Engineer: The target is the HutD protein from Paracoccaceae: MRILGCSDYREMPWANGKGVTVELAKAMRHGRLLWRLSMAVVAEDGPFSIFPDIERNLTVLDGAGFRLLGEAIDLDCQPLRPVAFAGDIPVSAVIYGGVSTDFNVMTDRALPLPEVAVSSGQLAAGGLLAMFALDKAVVNDAAVEPYGLALVEGAAQVIGRVLAVRLFV

The starting binder is an 81-residue miniprotein: IKIYTASDDEEDYDDQVAYMRRMIAELLKMIAEAKASDGPSAEAYAAYLIEQTEKLIDLFIEFLEDGDEELFNAFFSLFGN

A model of the two together, with the target as the first chain:
């Protein structure tokens, strides 16, 4: 089990100056991205980056949320309600009101889609559990600070609220 | 399979180059496919891809010369979310 806090994350301001991405962790294999966990601060309307052969799952963590629009996509991104979309299509955020922070799961399209849900209590073993603390939490008797991450390869016992991501690799 | 965090070991340069090269190649393929399609939606999509891809090529060339890990990290966040 690995425990990460905000001081362990990589902050990456966008070149357009309209936001910042915070990368929590990623998995690579032979120059391929298998999965990536990140947060973004969305302050203004704007386009999303294109990631070929990536499936995305996005959850608003804080703020009013935003509408995600593309030619064949119209998603209502509300707090703590995960949405899924292809990472290689042009989409743009239209903010509802003020700044929002979102949590992003990217997975290689060849992998099974991740399972993403707000959770607590017992979580069965299977794949890799990436548990993002929505508030201070305890995961398998280890403290996890708010917005901290616990990576678990087995079953988990959670006290508090987490956004639970199950990754299949 | 290696899991990377900001507080951990640096990523392999050869793997970073391989990733950047693959992503640019896939974007160029998507541009070609979009240009082969007709209509204003296909044109808008191709223009969007071209803008992103040209900036990523510039980052890649700079990374090949400098090897600065911050350039690799910028590759993931250049245009926003």
């Amino acid at each position: 089990m690995r425990i990460l806090g905000c001081s362990d994350y990589r902050e990456m301001p966008w070149a357009n100056g309209k936001g910042v991405t915070v990368e929590l962790a990623k998995a690579m294999r032979h120059g391929r991205l298998l999965w990536r966990l990140s947060m973004a601060v969305v302050a203004e309307d704007g386009p999303f980056s294109i990631f070929p052969d990536i499936e995305r799952n996005l959850t608003v963590l804080d703020g009013a949320g935003f509408r995600l629009l593309g030619e064949a996509i119209d998603l209502d991104c509300q707090p703590l309600r995960p949405v899924a979309f292809a990472g290689d299509i042009p989409v743009s955020a239209v903010i509802y009101g003020g700044v929002s922070t979102d949590f992003n799961v990217m997975t290689d399209r060849a992998l099974p889609l991740p399972e993403v849900a707000v959770s607590s209590g017992q979580l069965a073993a299977g794949g890799l559990l990436a548990m993002f603390a929505l508030d201070k939490a305890v995961v398998n008797d280890a403290a996890v600070e708010p917005y901290g991450l616990a990576l678990v390869e087995g079953a988990a016992q959670v006290i508090g609220r987490v956004l639970a991501v199950r990754l299949f690799v | 399979i290696k899991i990377y965090t900001a507080s951990d070991d640096e990523e392999d340069y050869d793997d970073q180059v391989a990733y950047m090269r693959r992503m640019i190649a896939e974007l160029l393929k998507m541009i070609a496919e979009a240009k082969a399609s007709d209509g204003p939606s296909a044109e808008a999509y191709a223009a969007y891809l071209i803008e992103q891809t040209e900036k990523l090529i510039d980052l890649f060339i700079e990374f090949l010369e400098d090897g600065d890990e911050e350039l690799f990290n910028a590759f993931f966040s250049l245009f926003g979310n």

How does it sit?

Analyst: Every structure and binding outcome here is a computed prediction rather than a measurement. The binder's opening strand pairs with target K26 and M28. Its first two helices cover target I50 and P52, its third reaches M12 and R36, and its tail lies by W14 and R56.

Engineer: Replacements are always in the binder, and each variant is compared with the parent sequence, the best so far. Take Y to N at position 19, R to K at 22 and N to F at 81. Y19 touches target M28, G31 and L33, R22 meets R32, and N81 hydrogen-bonds to R56, D102 and N104. Verdict?

Analyst: Detrimental, by prediction. N19 and K22 only graze the target, and F81 rests against F51 and R56 without those hydrogen bonds. Any of these losses could contribute.

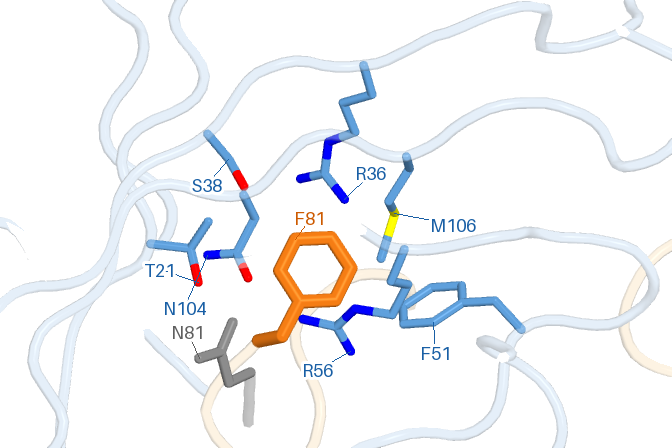
N to F at position 81 near target F51 and R56, with the old side chain gray, the new orange and target residues blue. Each close-up shows one of several predicted models, with close polar atoms joined by dashes; the text goes by what most predictions agree on, which may be fewer bonds.

Engineer: Could R to E at position 22, with S to V at 77, cost some grip? R22 sits by target R32, and S77 skims M12, W14 and T21.

Analyst: No, the predicted grip stays about the same. V77 settles against those three and bonds to A15's backbone, while E22 finds no lasting partner. Neither is kept.

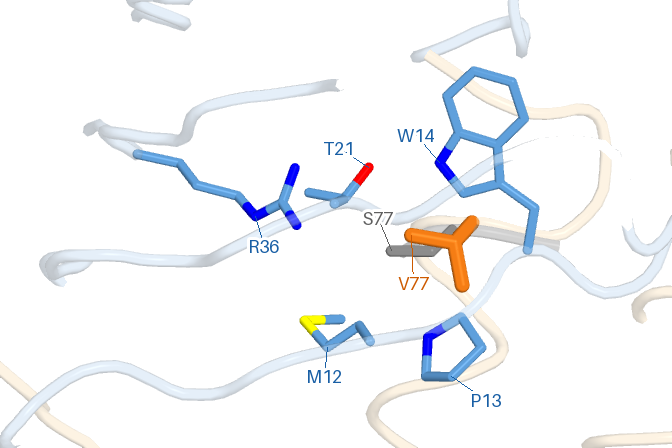
S to V at position 77, with target M12, W14 and T21.

Engineer: Consider M to E at position 23, S to K at 41 and L to A at 78. The old residues touch target P52, hydrogen-bond to E71 and lie against A15, respectively. Is binding unchanged?

Analyst: No, predicted binding goes up, and all three enter the parent sequence. K41 forms a salt bridge with target E71, A78 keeps the backbone bond to A15, and E23 only brushes P52. The charge pair is a plausible cause, but it isn't isolated.

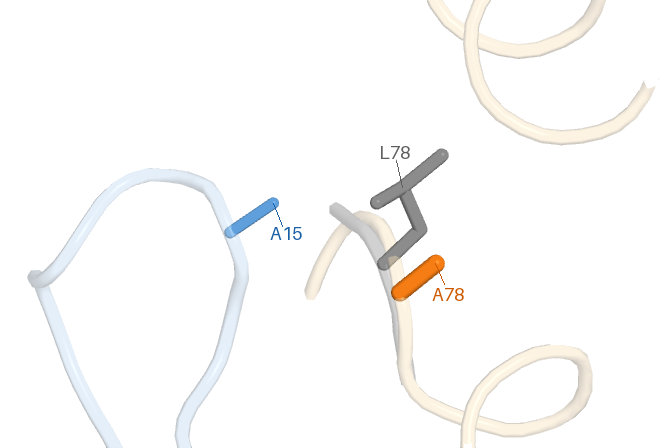
L to A at position 78, beside target A15.

Engineer: Explain the effect of S to K at position 7, Q to L at 52 and N to I at 81. S7 touches target D8, Q52 hydrogen-bonds to I50's backbone, and N81 has its polar network.

Analyst: Together they erode predicted binding. K7 gains a salt bridge with target D8, but L52 and I81 cannot make side-chain hydrogen bonds, which may outweigh it.

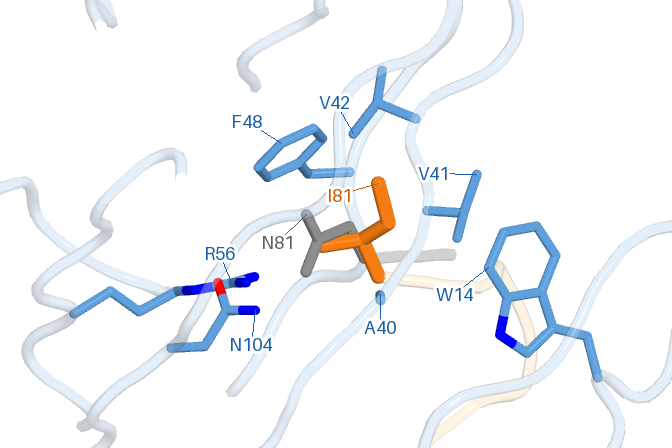
N to I at position 81, with target W14, F48 and R56.

Engineer: Could K to M at position 2, with L to F at 49, weaken the interaction? K2 pairs with target M28, and L49 touches I50.

Analyst: Unlikely; it is predicted to stay similar, so neither is retained. M2 preserves the pairing, which runs through the backbone, and F49 adds target P90 without evident benefit.

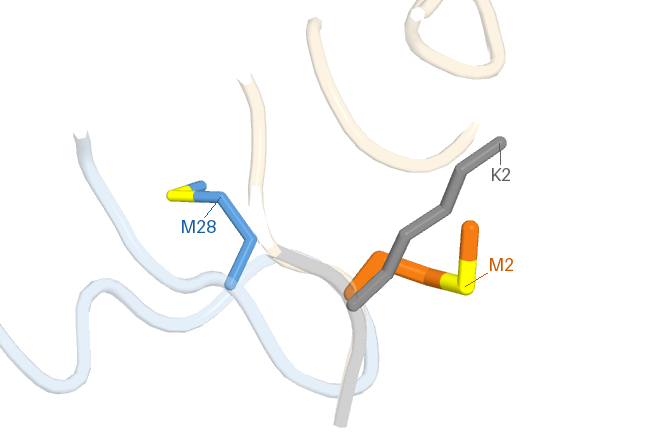
K to M at position 2, beside target M28.

Engineer: What about S to P at position 7, L to E at 27 and Y to L at 48? S7 meets target D8, and L27 covers I50 and P52. Y48 touches P47, I50 and P90 and bonds to F48's backbone.

Analyst: The predicted verdict is detrimental. P7 still meets D8, but E27 keeps only P52 and L48 only I50. Thinner coverage of this nonpolar patch, with a charge added, probably hurts.

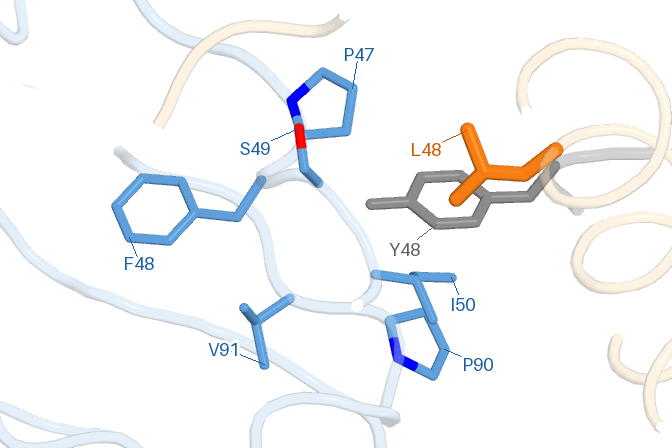
Y to L at position 48, with target P47, F48, I50 and P90.

Engineer: Could Y to L at position 19 alone cost some grip? The tyrosine lies against target M28, G31 and L33.

Analyst: Yes, the modelled grip loosens greatly. L19 keeps those neighbors and adds R32, so its own contacts don't explain it. Binder F76 loses target K26 and L33, suggesting that the tyrosine supports the surrounding fit.

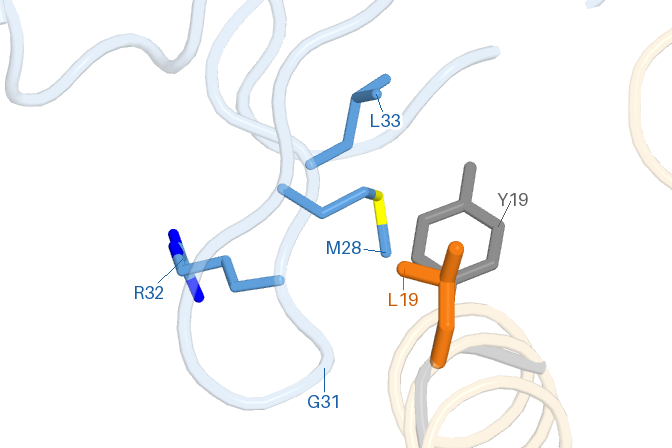
Y to L at position 19, with target M28, G31, R32 and L33.

Engineer: Does K to Y at position 55, where lysine touches target A15, leave binding unchanged?

Analyst: Yes, essentially unchanged in the prediction. Y55 also touches A15, so the ring seems to add little. K55 stays.

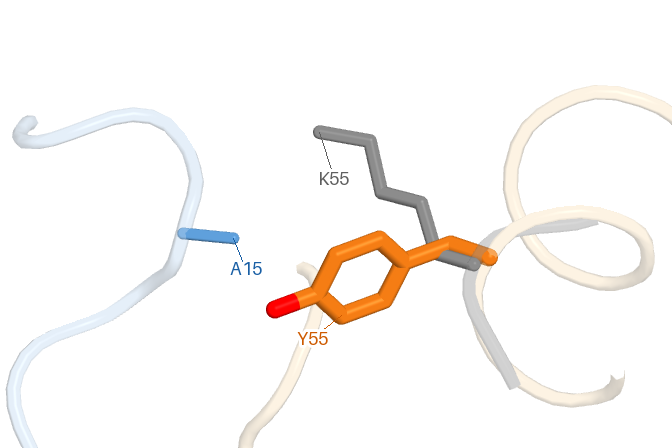
K to Y at position 55, beside target A15.

Engineer: How do N to T at position 73 and N to W at 81 change binding? N73 touches target M12, and N81 bonds to R56, D102 and N104.

Analyst: They lower predicted binding. T73 adds target R10, and W81 spreads onto V42 and P47 but loses the side-chain hydrogen bonds. Bulk seems a poor substitute for them, though T73 may share responsibility.

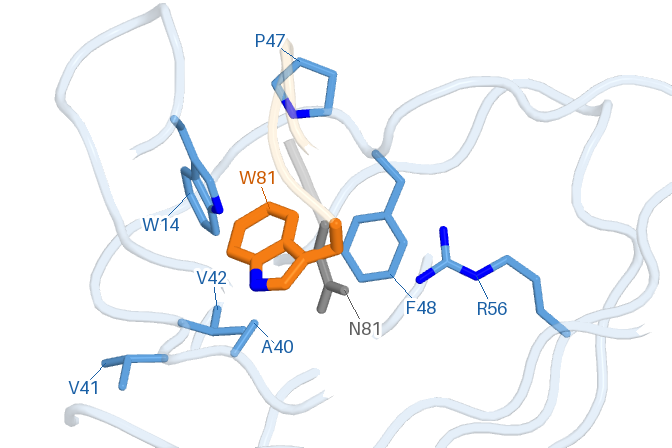
N to W at position 81, with target W14, V42, F48 and R56.

Engineer: Could Q to N at position 52 weaken the interaction? Q52 touches target S49 and I50 and bonds to I50's backbone.

Analyst: Yes, it is predicted to weaken it severely. No reliable binding position emerges, so new contacts are unknown. Asparagine is one carbon shorter and may not reach that backbone.

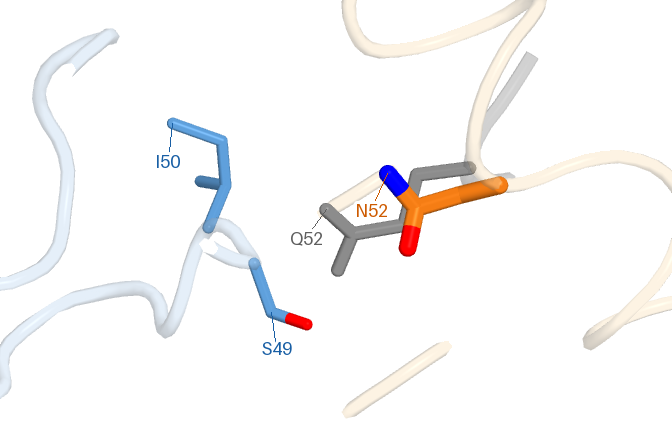
Q to N at position 52, overlaid on the parent's pose near target S49 and I50.

Engineer: Verdict on I to V at position 1 with E to R at 11? I1 touches target R29, L34 and V169, and E11 forms a salt bridge with K26.

Analyst: Neutral, as computed, and neither carries forward. V1 loses V169 and R11 has no stable contact, so those interactions appear dispensable here.

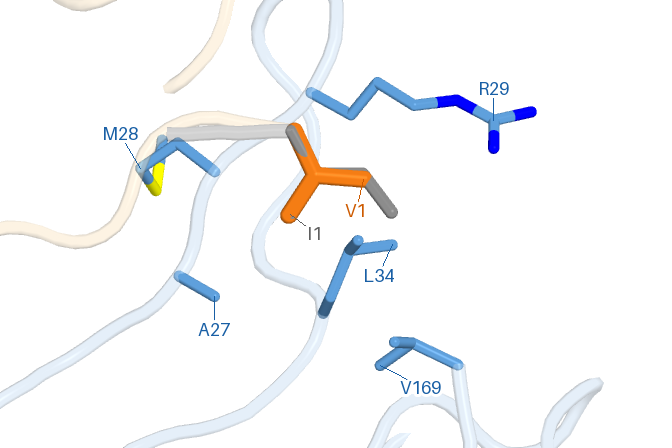
I to V at position 1, with target R29, L34 and V169.

Engineer: Could I to F at position 1, among those same target neighbors, cost some grip?

Analyst: No, the predicted grip tightens, and F1 joins the parent sequence. It keeps all three neighbors and adds target A27, probably filling this largely nonpolar site more fully.

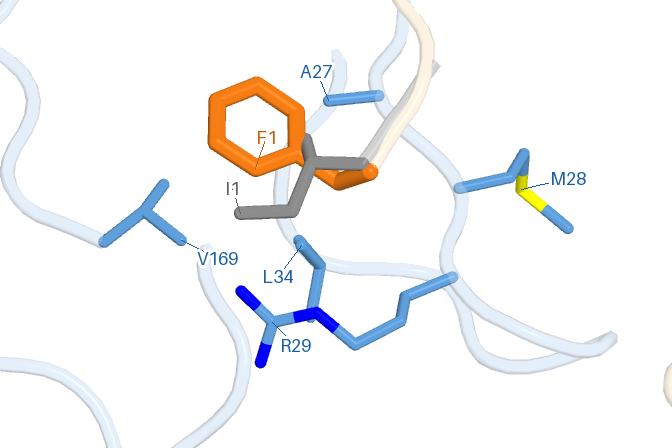
I to F at position 1, with target A27, R29, L34 and V169.

Engineer: Do E to D at position 70 and N to L at 73 leave binding unchanged? E70 has no regular partner, and N73 touches target R10 and M12.

Analyst: No, predicted binding rises, and both carry forward. D70 forms a salt bridge with target R10, L73 lies against M12 and E23, and binder A6 gains a backbone bond to L24. Either replacement could be responsible.

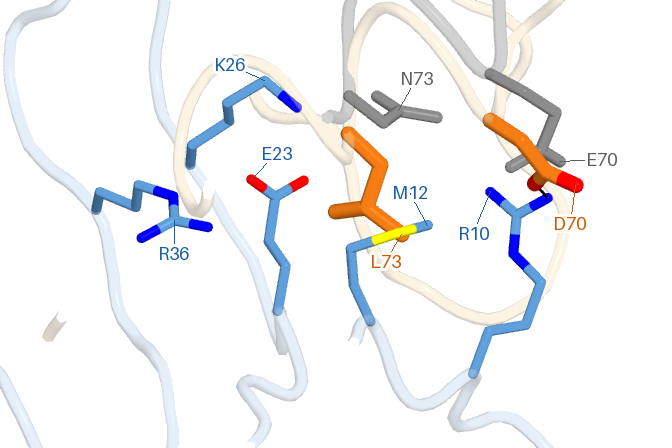
N to L at position 73 and E to D at 70, with target R10, M12 and E23.

Engineer: Explain the effect of Y to F at position 19, F to Y at 76 and N to D at 81. Y19 now also bonds to target G31's backbone, F76 touches R36, and N81 bonds to R56 and D102.

Analyst: They sharply erode predicted binding. F19 loses the G31 bond, Y76 adds L33 and F51, and D81 leaves W14, F48 and D102 for a salt bridge with R36. A displaced tail may matter, but the causes can't be separated.

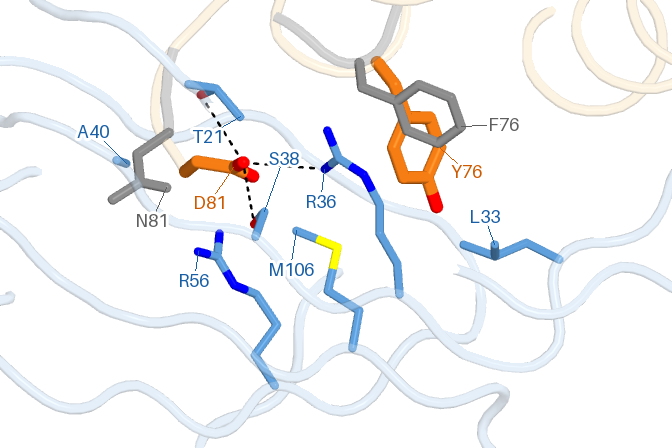
N to D at position 81 and F to Y at 76, with target L33, R36 and R56.

Engineer: Could I to R at position 3, F to W at 72 and A to W at 78 weaken the interaction? I3 lies against target R2 and W35, while F72 grazes K26 and A78 grazes A15.

Analyst: Yes, the prediction is much weaker binding. W72 reaches K26 and M28, and W78 presses against A15, but R3 leaves W35 and binder F1 loses most of its neighbors. Arginine beside target R2 may unsettle the strand, though the tryptophans could contribute.

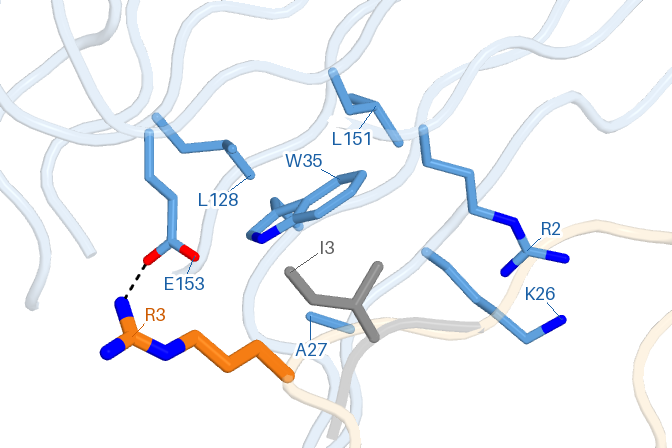
I to R at position 3, with target R2, A27 and W35.

Engineer: Verdict on F to G at position 79? F79 touches target P47 and S49, and its backbone bonds to N16.

Analyst: Strongly detrimental, by prediction. G79 makes only a backbone bond to S49. Removing the ring probably sacrifices packing and makes the tail too flexible.

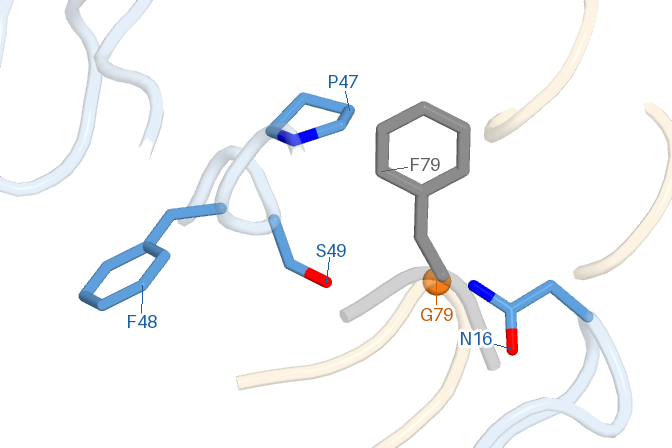
F to G at position 79, with target N16, P47 and S49.

Engineer: Which design is best overall?

Analyst: The one carrying F1, E23, K41, D70, L73 and A78, predicted to bind far better than the start, with a confidently modelled interface: FKIYTASDDEEDYDDQVAYMRREIAELLKMIAEAKASDGPKAEAYAAYLIEQTEKLIDLFIEFLEDGDEDLFLAFFSAFGN

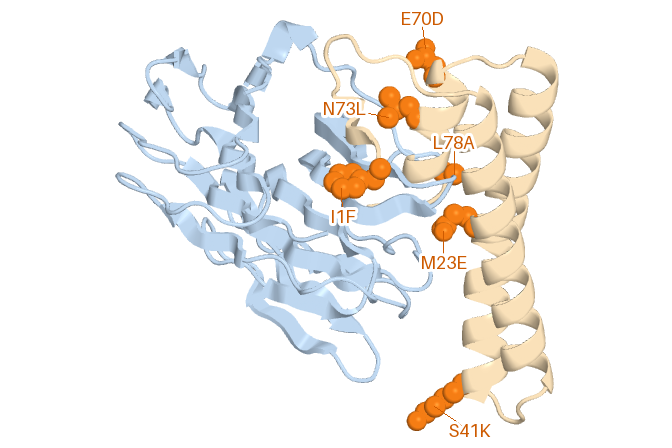
The final complex, with the target pale blue, the binder pale orange and changed side chains as orange spheres.

Engineer: What does this target want from a binder?

Analyst: Single replacements give the clearest evidence. The predictions favor an aromatic F1 by target A27 and L34, Y19 against M28 and L33, Q52 long enough to reach I50's backbone, and F79 against P47.

Grouped replacements tentatively favor nonpolar I3 by target W35, L27 and Y48 over I50, L73 by M12, and a small, neutral, hydrogen-bonding N81 by R56 and D102. Complementary charges, K41 facing target E71 and D70 facing R10, accompany gains.

The predictions argue against shortening positions 19, 52 or 79, charging the nonpolar contacts at 3 and 27, or trading N81's hydrogen bonds for bulk.